# Substitutions in a nanobody against a small zinc finger protein

The target is the small CPxCG-related zinc finger protein from Halobacteria.

Target sequence: MNCPHCQTPLLRFPVADEWRPHLPEDSPGAAICPTCLTLEPDPDPPSTTPDFGEIGEPFPEGEAAVPMAVAIGLLDSLALNRAEISELFAAVEEAGTDPLLVLDRLATTGGVDSRVDLQGRRQQLEQLLE

Starting nanobody, numbered sequentially along the chain: QVQLVEYGGGSVQAGGYLRLSCVASGSIFSKALMGWYRQAPGKERELVASIFDDGDTDYADSVKGRFTISRDNAKNTVYLQMNSLKPEDTAVYYCAAIVSLKNGEEYWGQGTQVTVSS

Backbone model:
């Protein structure tokens, strides 16, 4: 399974039932491009989560990883996905990770070339989440 | 006492154009994420276009290249220029101002009908 934009192999992961309503399409899993951060639905995901460190060192591990990955994928339409992003970021914070700091650090990570301006989204979200 | 009032709806034939405007009262306009949404009968409300206070814009795929959102902060007004209209654009169009995601502080207009006949 490769990114439709970058042709890079996607990082495929299962999505727990609590986060499936936050996906753009209902599916048991999702896949994220480690280069452009595009999110795709995955109807047949692996049973275990991948090494999200392939995106870069700033990307969180553990309980924060999947909600952060989904939230990043939803940033391409902040106005549409605003409630979902807010809830996912709250879960990331509860797991001990600062999601806005992750966006800041990913924006300067070599090998990451997001289709969404991460620095711009970070500033917009800081204002809307205060 | 924040109010959003939409203007410019009406009936046009396919291929035509309309310009919607939304005038905001109150002091929230300059910081708000402004947007146009639409709802056709029996369908869910969907985003058409949004514009941030920094001027950054987003569009639904179905309207890219045909619709243009803009804002005039001096007039507290957001516009939607709708070109090359199609019957599937028929809907009630709503203006919205999103101020805070944390508290769900957002404001909505009453809507304006746009009808595109073939």
């Amino acid at each position: 399974m490769n990114c439709p934009h970058c042709q890079t192999p996607l990082l495929r992961f299962p999505v727990a039932d609590e986060w499936r309503p936050h996906l753009p399409e209902d599916s048991p899993g999702a896949a994220i491009c480690p280069t452009c951060l595009t999110l795709e639905p995955d109807p047949d995901p692996p049973s275990t989560t991948p090494d999200f460190g392939e995106i870069g060192e700033p990307f969180p591990e553990g309980e924060a990883a999947v909600p952060m990955a989904v939230a990043i994928g939803l940033l391409d339409s902040l106005a549409l996905n605003r409630a979902e992003i807010s809830e996912l970021f709250a879960a990331v914070e509860e797991a001990g990770t600062d999601p806005l700091l992750v966006l800041d650090r990913l924006a300067t990570t070599g090998g990451v070339d997001s289709r969404v301006d991460l620095q711009g989204r970070r500033q917009q979200l800081e204002q809307l989440l205060e | 006492q924040v109010q959003l009032v939409e203007y410019g709806g009406g009936s046009v034939q396919a291929g035509g154009y309309l310009r919607l405007s939304c005038v905001a009262s109150g002091s929230i306009f300059s910081k708000a994420l402004m947007g146009w949404y639409r709802q056709a009968p029996g369908k869910e409300r969907e985003l058409v276009a949004s514009i941030f206070d920094d001027g950054d814009t987003d569009y639904a795929d179905s309207v890219k290249g045909r619709f243009t959102i803009s804002r005039d902060n001096a007039k507290n007004t957001v516009y939607l220029q709708m070109n090359s209209l199609k019957p599937e654009d028929t809907a009630v169009y709503y203006c919205a101002a999103i101020v805070s995601l944390k508290n769900g502080e957002e404001y909505w207009g009453q809507g304006t009908q746009v009808t595109v006949s073939s």

Every structure and binding outcome here is a prediction, with no experimental measurement behind it.

## Design 1: D56E + L101D

According to the prediction, D56E + L101D makes the binder much worse at holding the target. In the starting binder, Asp56 in CDR2 forms a salt bridge with target Arg121 and a hydrogen bond with Gln124. Binder Leu101 in CDR3 rests against target Arg82, Leu128 and Leu129, and bonds backbone to backbone with Leu128. The variant has no reliable pose, though a charge beside those leucines is plausibly costly.

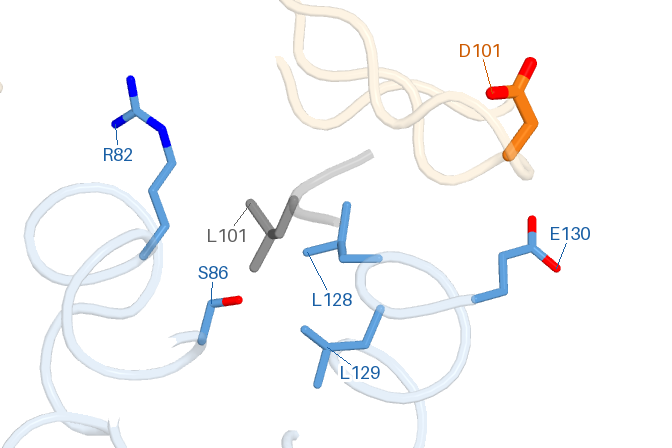
L101D overlaid on the earlier pose near target Arg82, Leu128 and Leu129, with the old side chain gray, the new one orange and target residues blue. The close-ups each come from a single predicted structure, whose polar contacts are dashed; only those that persist from model to model count as bonds in the text.

## Design 2: D58Y + V99T

With D58Y + V99T in place, the modelled binder appears to fall far short of the starting design. Binder Asp58 in CDR2 forms another salt bridge with target Arg121, which neutral tyrosine cannot replace. Binder Val99 in CDR3 only grazes target Leu128. The lost charge is a reasonable suspect, but the variant cannot be placed with confidence.

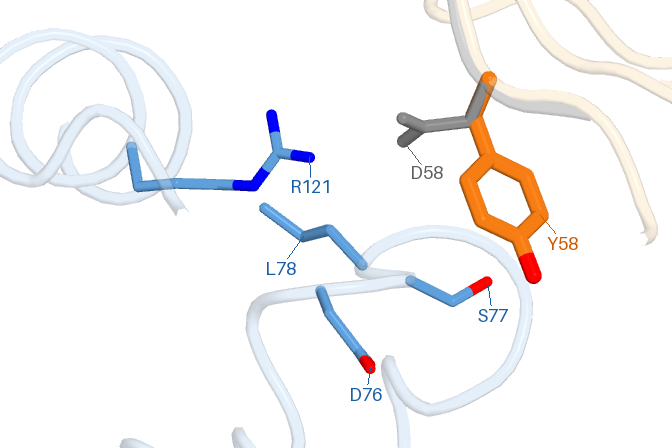
D58Y overlaid on the earlier pose, beside target Ser77, Leu78 and Arg121.

## Design 3: D56A + L101Y

The D56A + L101Y mutant is expected to bind less avidly than the starting design. Binder Ala56 gives up the bonds to target Arg121 and Gln124. Binder Tyr101 still lies against target Leu128, but leaves Arg82 and Leu129, and its backbone bond shifts to Gln127. Binder Tyr37 and Ile98 also lose target Arg82, and new packing by binder Phe52 and Asp58 apparently does not compensate.

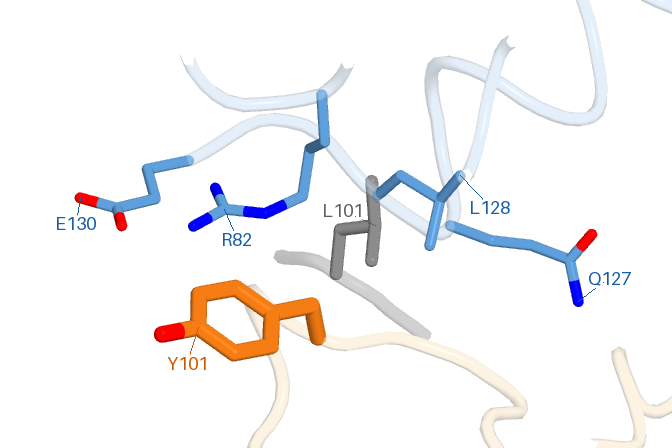
L101Y near target Arg82, Gln127 and Leu128, with the old binder overlaid on the new pose.

## Design 4: S50T + D56Q

With S50T + D56Q in place, the binder greatly underperforms the starting design in the prediction. Binder Ser50 in CDR2 just brushes target Ala79, and threonine adds a methyl group there. Glutamine at binder position 56 can form hydrogen bonds but has no charge to pair with target Arg121. No dependable pose emerges, so either crowding or lost charge could be responsible.

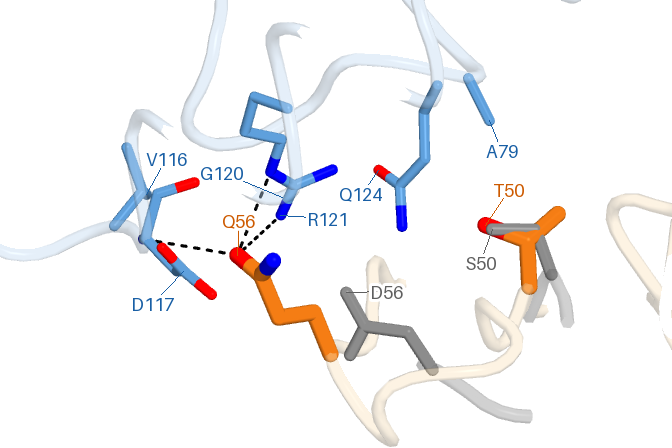
S50T and D56Q with target Ala79, Arg121 and Gln124.

## Design 5: K31Q + S100H

Were the binder to take on K31Q + S100H, the predicted result would be a large loss of binding. Binder Lys31 in CDR1 bonds to target Gln127 through its backbone, while binder Ser100 in CDR3 hardly reaches target Leu128. These contacts do not explain so large a loss, and the variant's placement is uncertain.

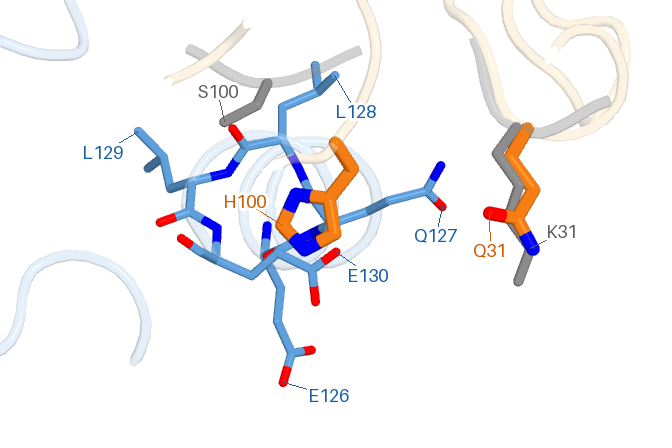
K31Q and S100H overlaid on the earlier pose, along target Glu126 to Glu130.

## Design 6: D54R + I98V

The prediction is that D54R + I98V weakens the binder's hold relative to the starting design. In CDR2, Asp54 bonds to target Gln124, whereas the longer arginine bonds to Gln123. In CDR3, shortening Ile98 to valine leaves only light contact with target Arg82 and Leu128. Binder Asp58 gains some packing but loses its salt bridge to target Arg121, suggesting that the effects spread beyond the substituted sites.

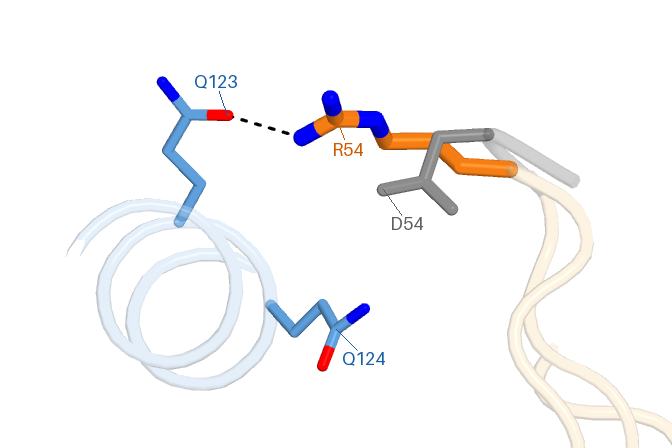
D54R beside target Gln123 and Gln124.

## Design 7: F52R + D58N

Carrying F52R + D58N, the modelled binder appears to trail the starting design by a wide margin. The ring of binder Phe52 in CDR2 sits against target Leu78, Arg121 and Gln124. Arginine would bring a positive charge near target Arg121 just as asparagine removes a negative one. Repulsion is plausible, although there is no trustworthy pose to check.

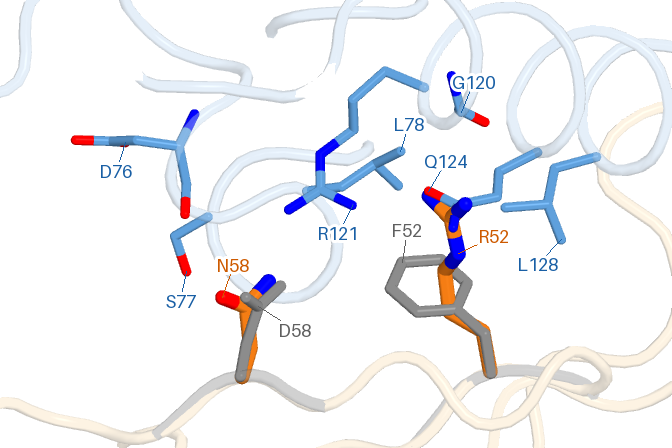
F52R and D58N overlaid on the earlier pose, among target Leu78, Arg121 and Gln124.

## Design 8: K31S + D58V

The K31S + D58V mutant is predicted to bind far less avidly than the starting design, and it finds no convincing pose. Serine could in principle keep the backbone bond from binder position 31 to target Gln127. Valine at binder position 58 cannot keep the salt bridge to target Arg121, which again hints that this acid matters.

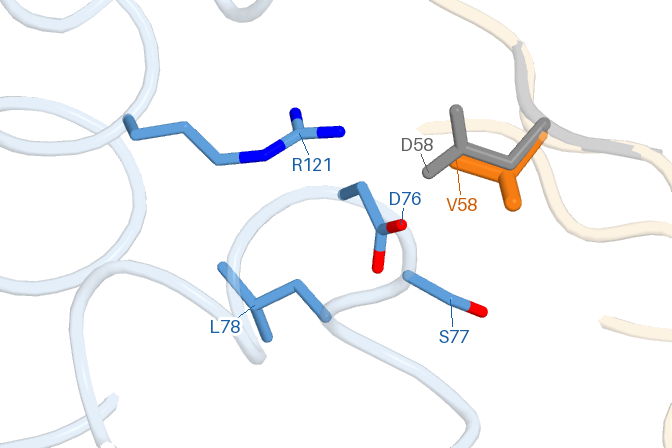
D58V overlaid on the earlier pose, near target Ser77, Leu78 and Arg121.

## Design 9: V99I + L101Y

With V99I + L101Y in place, the binder is computed to underperform the starting design. Both new residues make backbone bonds to target Gln127, and the tyrosine lies against target Arg82, Leu128 and Glu130. Despite added packing elsewhere, binder Tyr37, Asp56 and Asp58 lose their bonds to target Arg82, Gln124 and Arg121, respectively. As in design 3, the bulky ring may push the binder out of register.

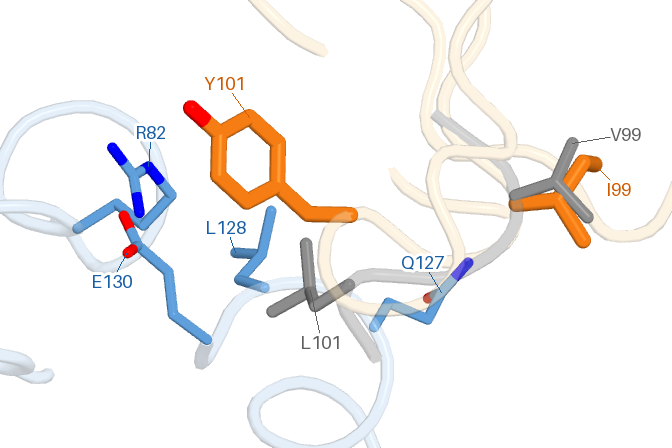
V99I and L101Y near target Arg82, Gln127, Leu128 and Glu130, with the old binder overlaid on the new pose.

## Design 10: D56E + D58Y

Adopting D56E + D58Y would bring a steep drop in predicted binding, so the starting design remains the best so far. Both binder aspartates that pair with target Arg121 change: one grows longer and the other becomes a neutral aromatic. This probably disrupts the charge pairing, though the new contacts cannot be assigned reliably.

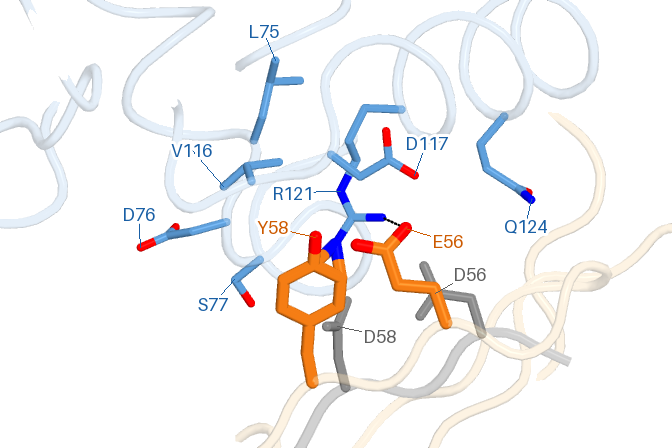
D56E and D58Y with target Ser77, Arg121 and Gln124.

## Design 11: D58E

According to the prediction, D58E makes the binder better at holding the target. Binder Glu58 keeps the salt bridge to target Arg121, and now also nestles against Ser77 and Leu78 and forms hydrogen bonds with the backbone of Leu78 and Ala79. One extra methylene seems to let the carboxylate reach the start of a target helix, where exposed backbone NH groups suit a negative charge. As the only substitution, D58E earns the credit, and it is carried forward.

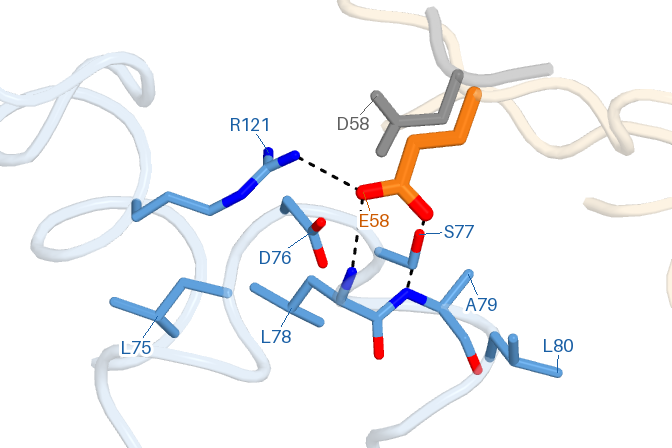
D58E with target Ser77, Leu78, Ala79 and Arg121.

## Design 12: L101I + N103R

With L101I + N103R added, the modelled binder appears to outbind the best design so far. Binder Ile101 drops a contact with target Ser86 but keeps the packing against Arg82, Leu128 and Leu129 and the backbone bond to Leu128. In CDR3, Asn103 has no steady partner, whereas Arg103 bonds to the backbone of target Glu130, as binder Ser100 now does too. Arginine may suit this acidic end of the target chain, but its contribution is not isolated. Both substitutions are kept.

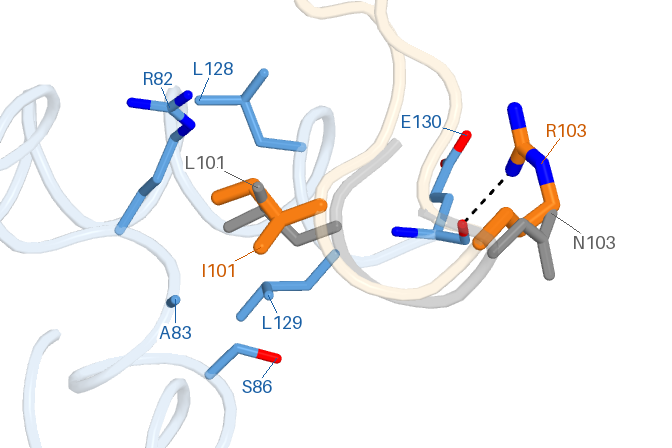
L101I and N103R with target Arg82, Leu128, Leu129 and Glu130.

## Design 13: E58I + K102Y

The E58I + K102Y mutant is expected to bind much less avidly than design 12, and it docks differently. Binder Ile58 lies against target Gln124 and Gln127, without the glutamate's polar bonds. In CDR3, Lys102 contacts target Leu129, whereas binder Tyr102 meets target Leu37, Ile72, Asp76 and Val116. These new contacts apparently cannot make up for the lost arrangement.

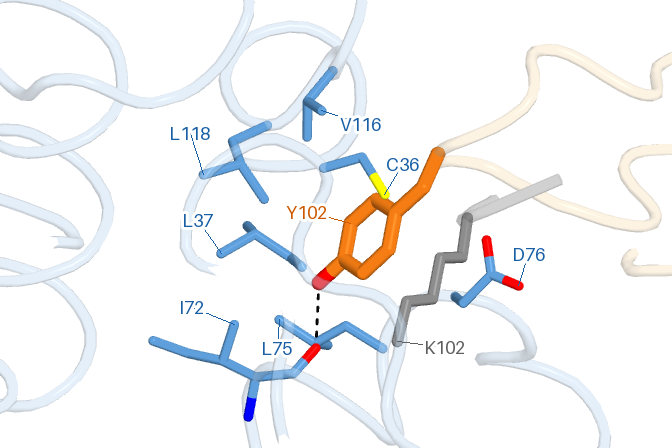
K102Y near target Leu37, Ile72, Asp76 and Val116, with the old binder overlaid on the new pose.

## Design 14: D53T + I101T

With D53T + I101T in place, the binder outperforms the best design so far in the prediction. In CDR2, Thr53 trades a hydrogen bond to target Gln127 for a glancing contact. Binder Thr101 gives up packing against target Leu128 and Leu129 but retains Arg82 and the backbone bond to Leu128. Binder Lys102 gains its own backbone bond to target Leu128, and binder Phe52 reaches target Ala79. A smaller residue at position 101 may let the backbones pair more closely, though either substitution could drive the gain. Both are carried forward.

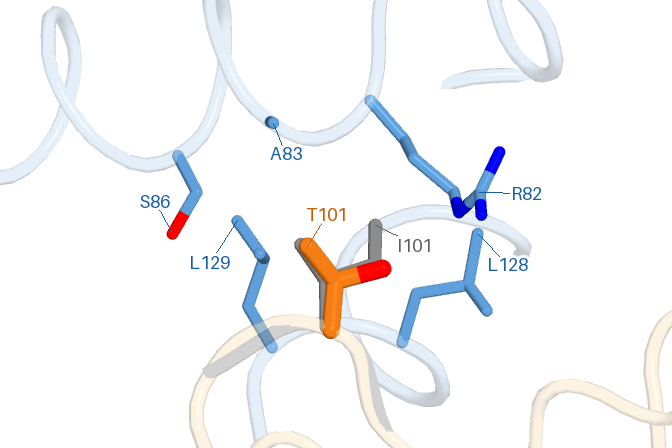
I101T with target Arg82, Leu128 and Leu129.

## Design 15: T101P + E106T

Were the binder to take on T101P + E106T, predicted binding would fall far below that of design 14. Proline lacks a backbone NH and constrains the loop, so it may disturb the pairing with target Leu128. Replacing binder Glu106 in CDR3 also removes a salt bridge to target Arg82. Either could matter, and no credible pose is found.

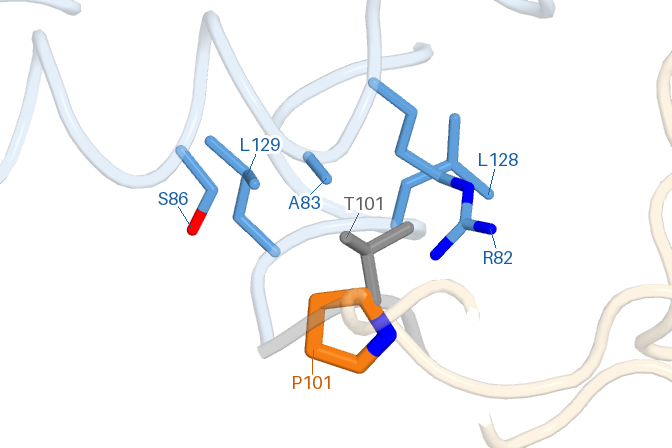
T101P beside target Arg82, Leu128 and Leu129.

## Design 16: E58I

By the prediction, E58I leaves the binder far worse than design 14 at holding the target, with no well-defined pose. The isoleucine side chain can neither pair with target Arg121 nor accept hydrogen bonds from the backbone of Leu78 and Ala79. This substitution is damaging on its own, which suggests it also contributes to the loss in design 13.

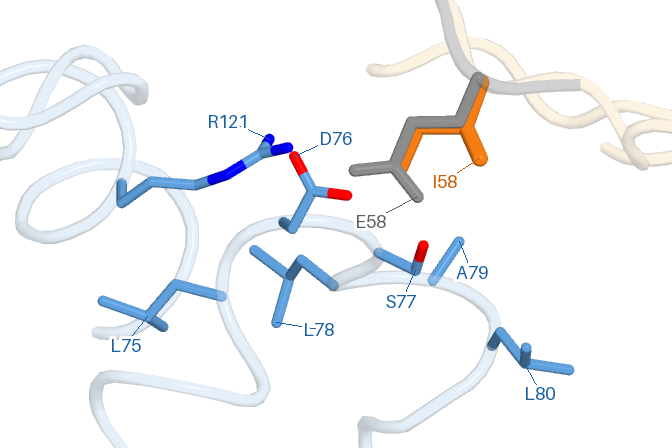
E58I overlaid on the earlier pose, near target Leu78, Ala79 and Arg121.

## Design 17: D54S + R103H

With D54S + R103H in place, the modelled binder appears much weaker than design 14. Binder Ser54 only skims target Gln124, where aspartate makes a hydrogen bond, and binder Asp56 loses its salt bridge to target Arg121. Binder His103 keeps the bond to the backbone of target Glu130. The contacts point toward CDR2, although losing arginine's charge may also count.

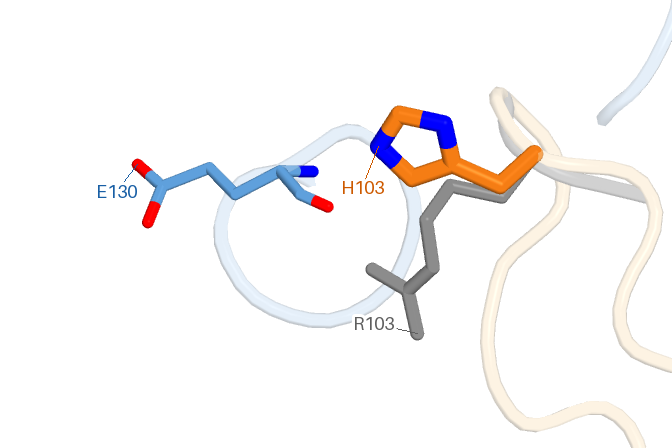
R103H beside target Glu130.

## What this target wants from a binder

Design 14 is the best overall and is predicted to bind far better than the start. Relative to the starting nanobody, it carries D53T + D58E + L101T + N103R.

Final sequence: QVQLVEYGGGSVQAGGYLRLSCVASGSIFSKALMGWYRQAPGKERELVASIFTDGDTEYADSVKGRFTISRDNAKNTVYLQMNSLKPEDTAVYYCAAIVSTKRGEEYWGQGTQVTVSS

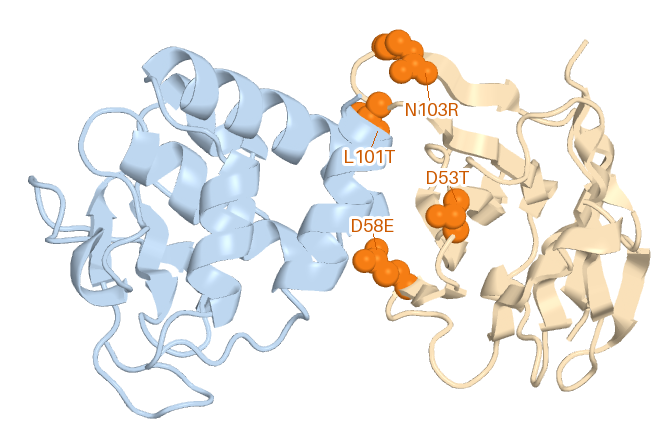
The final complex, with the target pale blue, the binder pale orange and side chains that differ from the start as orange spheres.

The predictions favor an acidic CDR2 facing target Arg121 and Gln124. The clearest case is binder Glu58, which has both the charge for Arg121 and the reach for the target backbone at Leu78 and Ala79. Keeping binder Asp54, Asp56 and the neighboring Phe52 ring also looks favorable, although evidence outside position 58 comes only from paired substitutions.

In CDR3, the predictions favor backbone pairing with target Leu128, a modest uncharged residue such as threonine at binder position 101, and arginine at 103 near target Glu130. Binder Tyr37, Ile98 and Glu106 offer target Arg82 a hydrogen bond, nonpolar packing and an opposite charge, while binder Leu33 and Leu47 cover target Ala79.

The predictions argue against removing the acids at binder positions 54, 56, 58 and 106, placing a positive charge at 52, or putting aspartate, tyrosine or proline at 101. Extra packing is not favored when it comes at the expense of the polar bonds around target Arg82 and Arg121.